# Fitting a minibinder to a Sphingomonadales VWFD protein

The surface covered in this tutorial is made mostly of loops, where prolines and aromatic side chains lie among charged residues. It belongs to a VWFD domain-containing protein from Sphingomonadales, possibly just one domain of it. The binder has 63 residues and meets it with two helices and adjoining loops.

Target sequence: MRSNSLKCLWLAAALSGVAASPALAQEAAGRATDYTEVTSWPDWSGIWSPGVSAASRTTATPPKLTPEGQKLVDAFNAGKERGENLQTQAANCVPNGMPGIMRLPYPIEFTYSPGRVNILIETYSQVRRVYVDGRPLPEDPDPAFNGHSVGHWDGDTLVIDTIGVNPAVSVVSGIHATENTRFRERITRTAPDHLVDEITITDPAIFAEPYVMVQNYKLEPTWEMREYVCQENNRDGADAEGRPVMDLGDPFEGLEE

Starting binder: MLTPVQKMLLSKASKDSDEFLDVNGYTKDQLSDGDLMLIFDFFFRRRKRKRLKENGEIDDDDN

Backbone model:
């Protein structure tokens, strides 16, 4: 049973007192129901890695901050100068969230389900689910590290809107997501072995203008996605109060000499 | 005290990380310290795996 279709039928049923056209009922029906639709989507199969040749080098531009945004960065930098431990994500196995999860050197893979583009990410074995079935963004989303994403295909470009990113997520150094932070991505396969994700971040209280990042990906025909277990990659532990501590096991185990 | 092999692996992973940052135009202000550690760990584990493969201790795909 497709419960999401019943939501759309409920809206159409509310209009049953008028001569509602089949087009209105069609517009209220929501969700994709079989795999045939995915065969029409661009073919992004394979394993993709961030980072590329010098020919496709990303040029970094610092964000333009409001006075309030600059105050946050100044406070963060002052804390670092005092030696305060402001690093908590990796020590606690907390996923990076948007946009960082898309910008680390770990590979990603695209898979398709009816009404949904899935982005599999080796880092922390994360999955981004991008609903391309016409649903709106949720009105009051529960915070999530990767947020809540809806999108659509604009020709061969996937356009994604993301909101509800957990405020624990660092968007840029010293600045965390807020309830007003919005991400828009435009992802395109620009060559057989090249894919570009243009990420735009909007939060007018923090950024004086939309902040644009460009992430390039290269197709890696010999790579495979590997299991990621934070405990195996993280040298931190916890004390009796559950606070993170450094676990200095032997990172060189298995190497001779 | 680090062995010569351990020093070499750390040095190569550090250079790989610096190149990744440079190619992507990353600056310290754009990444958290946790992100920087994950970037380093990626390249270190990749270098370690290649070393173990070269020594015949594992048989693994390039990744």
């Amino acid at each position: 049973m497709r419960s999401n279709s019943l939501k759309c039928l409920w809206l159409a049923a509310a209009l049953s007192g008028v001569a509602a056209s089949p087009a209105l009922a069609q517009e209220a029906a929501g969700r994709a129901t079989d795999y045939t639709e995915v065969t029409s989507w661009p073919d992004w199969s394979g394993i993709w890695s961030p980072g590329v040749s010098a020919a496709s080098r990303t040029t970094a531009t610092p964000p333009k901050l409001t006075p309030e945004g600059q105050k946050l960065v100044d406070a963060f930098n002052a804390g670092k100068e005092r030696g305060e431990n402001l690093q908590t994500q990796a020590a606690n196995c907390v996923p990076n969230g948007m946009p960082g999860i898309m910008r680390l050197p770990y590979p990603i893979e695209f898979t398709y389900s009816p009404g949904r583009v899935n982005i599999l990410i080796e880092t922390y074995s994360q999955v981004r689910r991008v609903y391309v079935d016409g649903r709106p963004l949720p009105e009051d989303p529960d915070p999530a590290f990767n947020g809540h994403s809806v999108g659509h295909w604009d020709g061969d470009t996937l356009v994604i809107d993301t909101i509800g990113v957990n405020p624990a997520v660092s968007v840029v150094s010293g600045i965390h997501a807020t309830e007003n932070t919005r991400f828009r991505e435009r992802i395109t396969r620009t060559a057989p072995d090249h894919l570009v994700d243009e990420i735009t971040i909007t939060d007018p209280a923090i950024f004086a203008e939309p902040y644009v990042m460009v992430q390039n990906y290269k197709l890696e025909p010999t790579w495979e996605m590997r299991e990621y277990v934070c405990q195996e990659n993280n040298r931190d532990g916890a004390d009796a109060e559950g606070r993170p501590v450094m676990d200095l096991g032997d990172p060189f185990e298995g190497l001779e000499e | 005290m680090l062995t010569p092999v351990q020093k070499m692996l750390l040095s190569k992973a550090s250079k790989d990380s610096d190149e990744f940052l440079d190619v992507n135009g990353y600056t310290k202000d754009q990444l958290s310290d946790g992100d920087l550690m994950l970037i380093f760990d990626f390249f270190f584990r990749r270098r370690k795996r290649k070393r173990l493969k070269e020594n015949g201790e594992i048989d693994d795909d390039d990744n």

All structures and binding changes here come from computation, and none is measured. Each candidate makes substitutions in the reference, the best binder so far, and only an improvement replaces it.

## The helices and the loop between them

True or false: Ile39 to Ala with Phe44 to Val, both in the second helix, changes binding very little. True, by prediction. Ala39 keeps target Pro105 but loses Leu104, while Val44 keeps target Phe252 and adds Pro251. Both smaller side chains still find nonpolar partners.

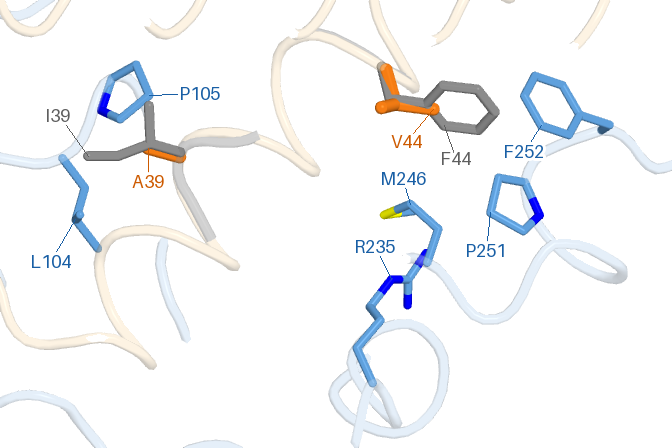
Phe44 to Val and Ile39 to Ala near target Leu104, Pro105, Pro251 and Phe252, with old side chains gray, new ones orange and target residues blue. These views use one predicted model apiece and draw its polar contacts as dashes; only those that persist from model to model count as bonds in the text.

Is Asp22 to Ser in the first helix, with Arg46 to Leu in the second, beneficial, detrimental or neutral? Neutral, in the model. Ser22 trades a salt bridge to target Arg57 for a hydrogen bond, and binder Glu19 forms a bridge instead, perhaps compensating. Position 46 lets go of target Trp223.

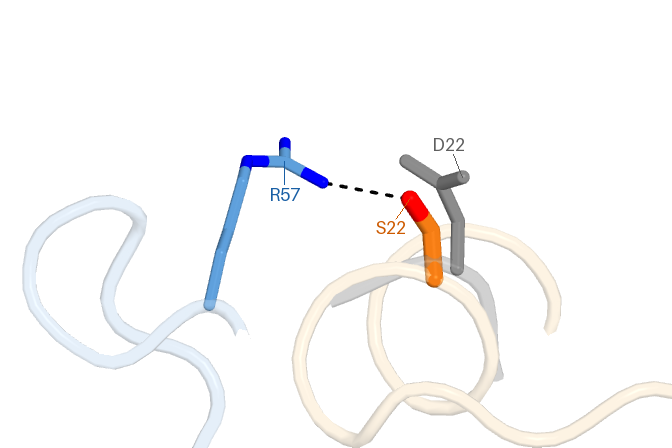
Asp22 to Ser beside target Arg57.

Is complex formation favoured or disfavoured by Asp41 to Glu, Arg51 to Tyr and Ile58 to Ser? Neither; predicted binding holds level. Longer than the aspartate, Glu41 hydrogen-bonds to target Tyr106 and rests against Asn233 and Leu248. Position 51 stays on target Leu255, and 58 remains free. Contacts lost near the binder's tail may offset the gains.

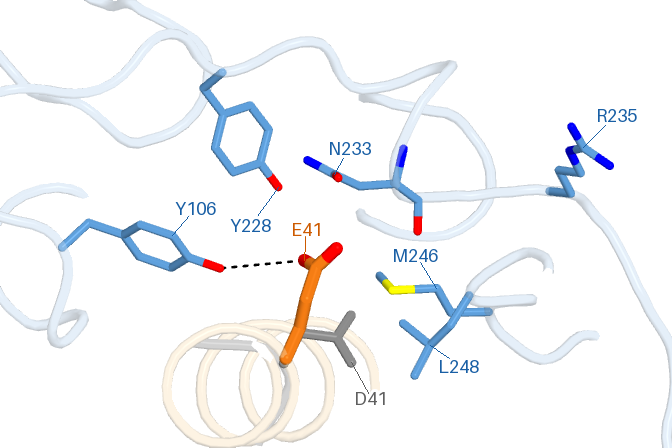
Asp41 to Glu among target Tyr106, Asn233 and Leu248.

Should Gly25 to Ile in the connecting loop, with Glu57 to Tyr in the tail, go into affinity maturation? No; predicted binding falls sharply, and no reliable pose emerges. Gly25 lies close to target Thr58 and Ala60, where a branched side chain may not fit, though the tail substitution could contribute.

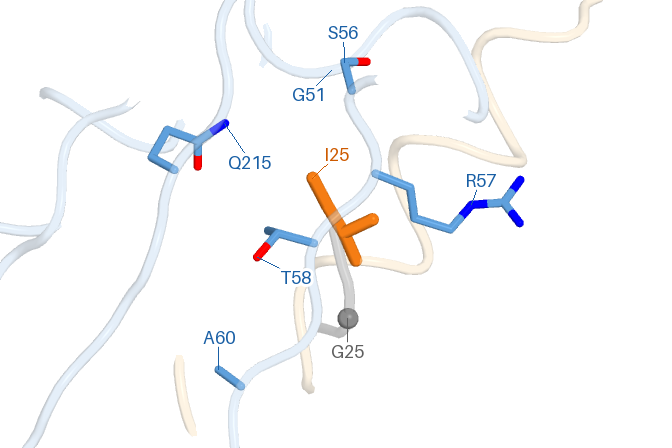
Gly25 to Ile near target Thr58 and Ala60.

True or false: Gln30 to Asp, in the same loop, leaves binding much as it is. True, as computed. The shorter side chain loses the hydrogen bond to target Tyr211 and only grazes Arg103, Val172 and Ser173, suggesting that this bond is dispensable.

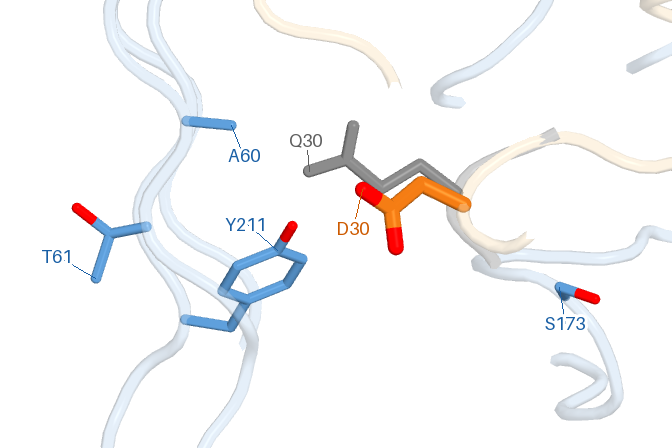
Gln30 to Asp near target Ser173 and Tyr211.

Which label suits Leu31 to Ile in the loop with Arg45 to Asn in the second helix: beneficial, detrimental or neutral? Beneficial, by prediction, so this becomes the reference. Position 31 brushes target Ser173 either way, and Asn45 gives up hydrogen bonds to target Asn233 and the Glu232 backbone. Binder Gly25 gains a backbone bond with target Thr58. Removing positive charge near target Arg235 may help, but neither substitution is tested alone.

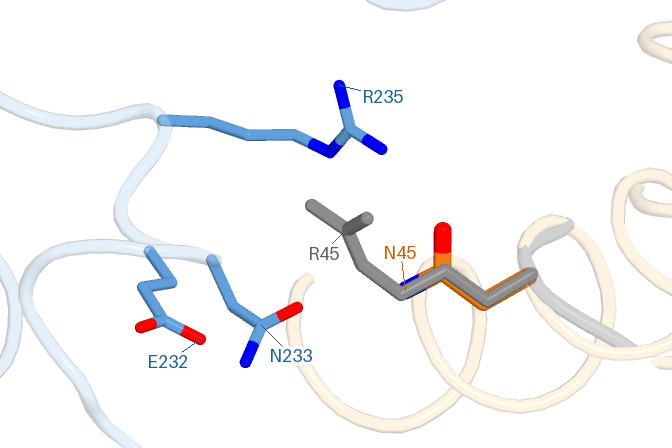
Arg45 to Asn beside target Glu232, Asn233 and Arg235.

Does Ile39 to Leu favour or disfavour the complex? It disfavours it in the model. Leu39 keeps target Pro105 and loses Leu104. Alanine loses the same contact in a neutral candidate, so that loss is an incomplete explanation; leucine's differently placed branch may fit awkwardly.

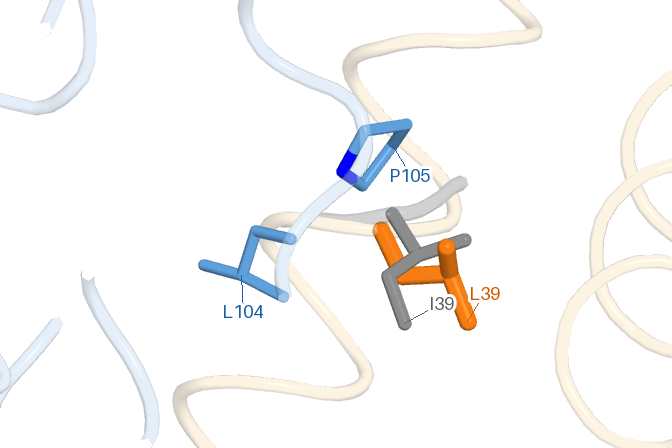
Ile39 to Leu against target Leu104 and Pro105.

Does Gln30 to Phe belong in affinity maturation? Yes; it is predicted to boost binding and joins the reference. The glutamine's hydrogen bonds to target Tyr211 and the Thr61 backbone give way to a ring nestled against Pro62, Pro63, Leu65 and Val172, plus a backbone bond with Ser173. Covering this nonpolar pocket probably outweighs the lost bonds.

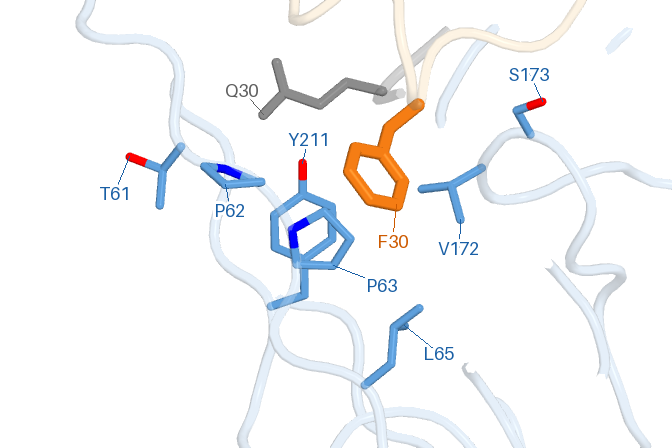
Gln30 to Phe among target Pro62, Pro63, Leu65 and Val172.

True or false: Leu9 to Gln in the first helix, with Phe30 to Tyr, hardly alters binding. False; modelled binding deteriorates greatly. Gln9 nearly leaves target Leu255. Tyr30 keeps both prolines and reaches target Val73, but loses Leu65 and Val172. The pose shifts, and second-helix contacts disappear. Both substitutions add polarity at greasy sites, so either could be responsible.

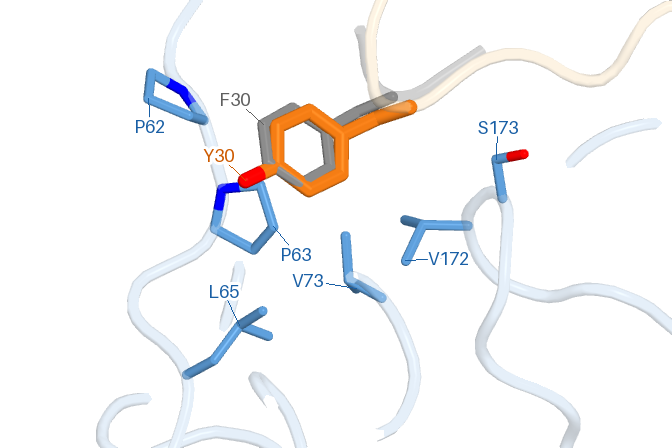
Phe30 to Tyr near target Pro62, Pro63, Leu65, Val73 and Val172.

Taken together, are Phe30 to Gln, Arg51 to Tyr and Glu57 to Leu beneficial, detrimental or neutral? Strongly detrimental, by prediction. Of its pocket partners, position 30 retains only target Pro62. Tyr51 still lies on target Leu255, and position 57 still skims Gly254. Undoing the helpful phenylalanine is the likeliest cause.

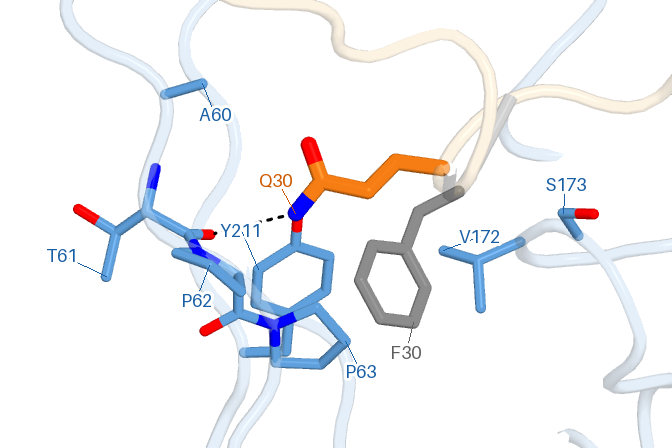
Phe30 to Gln near target Pro62, Pro63 and Val172.

Is the complex favoured or disfavoured by Arg46 to Tyr? Heavily disfavoured, the model says. The arginine only grazes target Trp223, and the tyrosine finds no lasting partner. Elsewhere, contacts with target Arg57 and Gly254 vanish. Since leucine is tolerated here in an earlier pair, these small changes do not explain so large a drop.

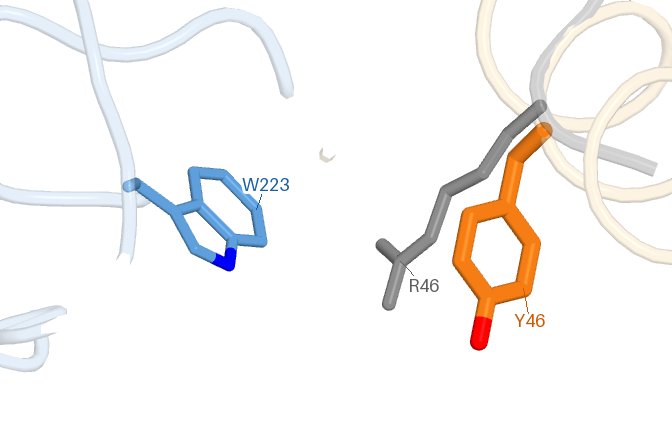
Arg46 to Tyr beside target Trp223.

Should the loop substitution Tyr26 to Lys advance to affinity maturation? No; it is expected to undermine binding severely, and the model cannot place the binder with confidence. Tyr26 lies against target Arg103 and hydrogen-bonds to its backbone. Lysine removes the ring and would plausibly bring repulsion beside that arginine.

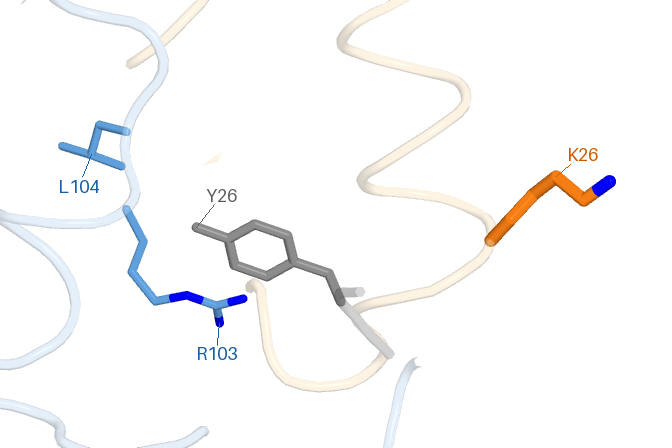
Tyr26 to Lys, laid onto the reference pose, near target Arg103 and Leu104.

## The helix faces

True or false: Val23 to Glu, Phe44 to Lys and Asn55 to Phe together make little difference. False; predicted binding weakens. Glu23 keeps target Val52 and forms a salt bridge with Arg57, but loses its backbone bond with Thr58. Lys44 leaves target Pro251 and Phe252 for Asp236 and Met246, while Phe55 settles on Phe252 and Leu255. The pose shifts, and the new salt bridges apparently fail to repay the disturbed packing.

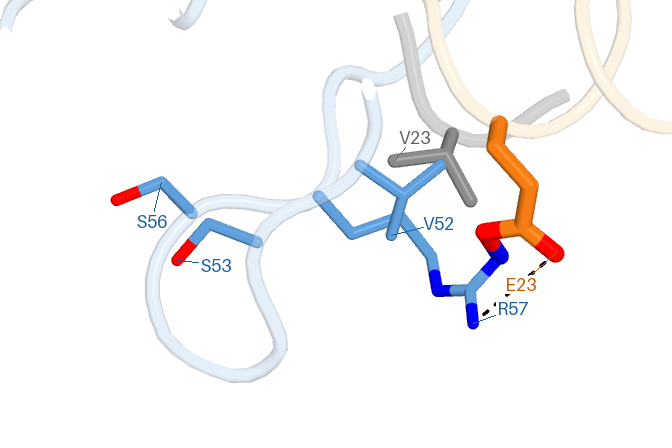
Val23 to Glu near target Val52 and Arg57.

Would you call Gly25 to Tyr, Phe42 to Met and Phe43 to Ser beneficial, detrimental or neutral? Highly detrimental, as modelled, with no dependable pose. In the reference, both phenylalanines cover target Pro105, and Phe42 also meets Tyr106 and Trp223. Losing these rings could be costly, as could crowding the glycine's position; the effects cannot be separated.

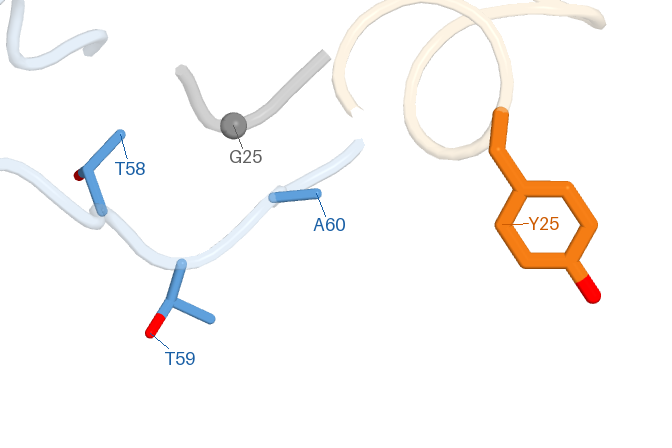
Gly25 to Tyr, laid onto the reference pose, beside target Thr58, Thr59 and Ala60.

## The tail and the helix contacts

Do Glu19 to Asn, Lys48 to Ile and Asn63 to Arg favour or disfavour the complex? They favour it, by prediction, and all three enter the reference. Asn19 eases away from target Val52. Ile48 trades a hydrogen bond to the target's Pro251 backbone for nonpolar contact with Pro251 and Phe252, keeping Leu255. The previously unattached terminal residue now forms a salt bridge with target Glu122, bonds to the Glu224 backbone and lies against Pro107, Trp223 and the like-charged Arg226. Both new packing and the anchored tail may contribute.

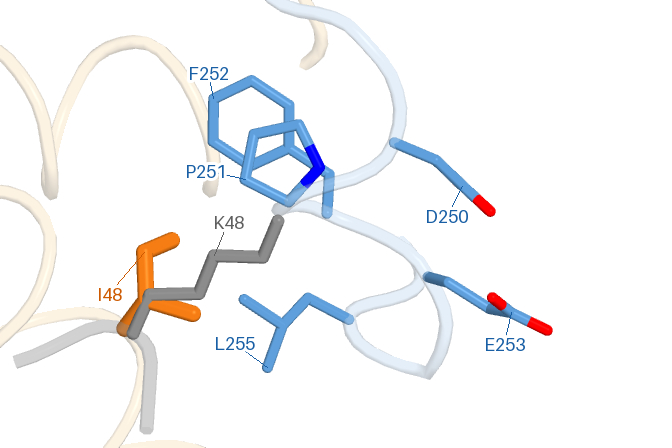
Lys48 to Ile against target Pro251, Phe252 and Leu255.

Should Val23 to Ala, Thr27 to Ile and Asp35 to Ser be taken into affinity maturation? No; computed binding drops steeply and the pose becomes uncertain. In the reference, Val23 touches target Val52, Ser56 and Arg57, Thr27 meets Pro62, and Asp35 hydrogen-bonds to Asn96 beside Leu104. Shortening two of these side chains may loosen the fit, but no single culprit emerges.

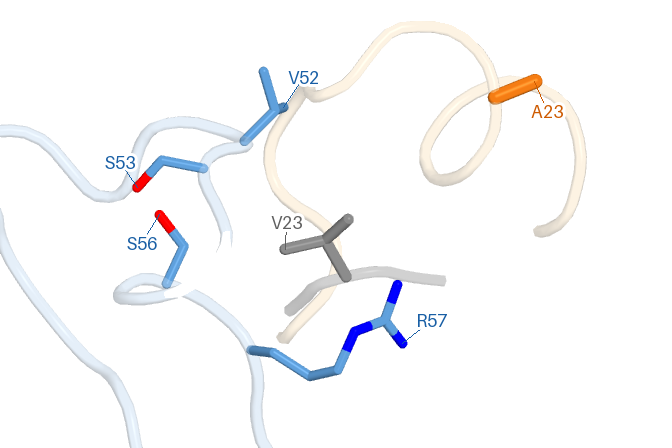
Val23 to Ala, laid onto the reference pose, near target Val52, Ser56 and Arg57.

True or false: Arg46 to Glu has little effect on binding. True, in the prediction, so the reference stands. Slight contact with target Trp223 gives way to a salt bridge with Arg226. Water competes for exposed charges, which may be why the pairing adds little.

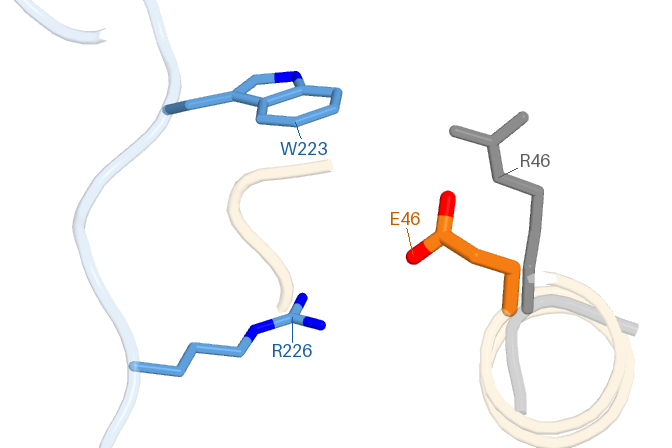
Arg46 to Glu near target Trp223 and Arg226.

Is the combination of Phe20 to Asn, Leu52 to Ile and Arg63 to His beneficial, detrimental or neutral? Very detrimental, by prediction, leaving no trustworthy pose. In the reference, Phe20 covers target Pro50, Val52 and Pro105, and Leu52 meets Gly254 and Leu255. Asparagine removes a hydrophobic ring, and histidine lacks arginine's reach and dependable charge for target Glu122. Any of the three could matter.

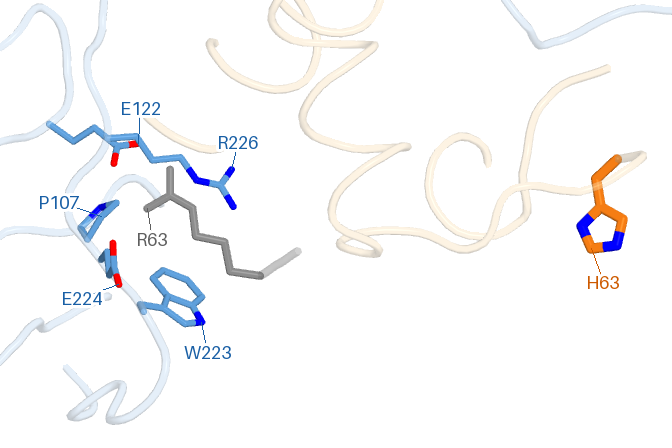
Arg63 to His, laid onto the reference pose, near target Glu122, Trp223 and Arg226.

## The whole interface

The best design carries Glu19 to Asn, Gln30 to Phe, Leu31 to Ile, Arg45 to Asn, Lys48 to Ile and Asn63 to Arg. It has a confidently modelled interface and is predicted to bind far better than the starting binder.

Final binder: MLTPVQKMLLSKASKDSDNFLDVNGYTKDFISDGDLMLIFDFFFNRRIRKRLKENGEIDDDDR

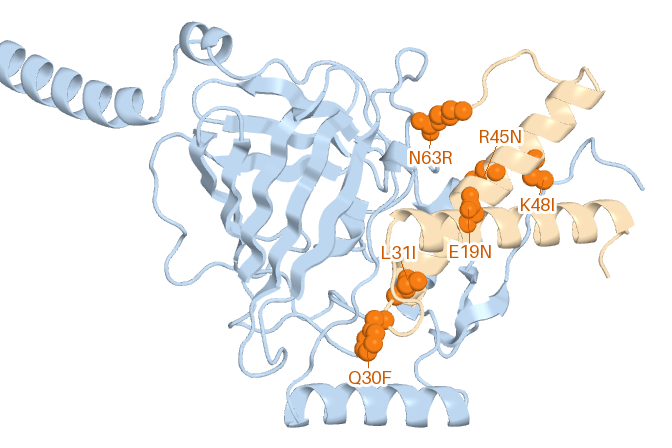
The final complex, with the target pale blue, the binder pale orange and side chains that differ from the start as orange spheres.

The predictions favour nonpolar side chains on three target patches. Binder Phe30 fills the pocket at target Pro62, Pro63, Leu65 and Val172, the only gain traced to one substitution. Binder Phe20, Leu38, Ile39, Phe42 and Phe43 cover the stretch around target Leu104, Pro105 and Tyr106. Binder Phe44, Ile48 and Leu52 cover target Pro251, Phe252 and Leu255.

Around these patches, the predictions favour Tyr26 against target Arg103. With less certainty, because they are tested only in combinations, they support Gly25, Val23, Asp35 beside target Asn96, Asn45 near target Arg235, and Arg63 reaching target Glu122.

They argue against lysine at binder position 26, leucine at 39 and tyrosine at 46, and probably against bulk at 25 or polar groups at 30. An added salt bridge is not enough to promise stronger predicted binding, especially when it costs nonpolar packing.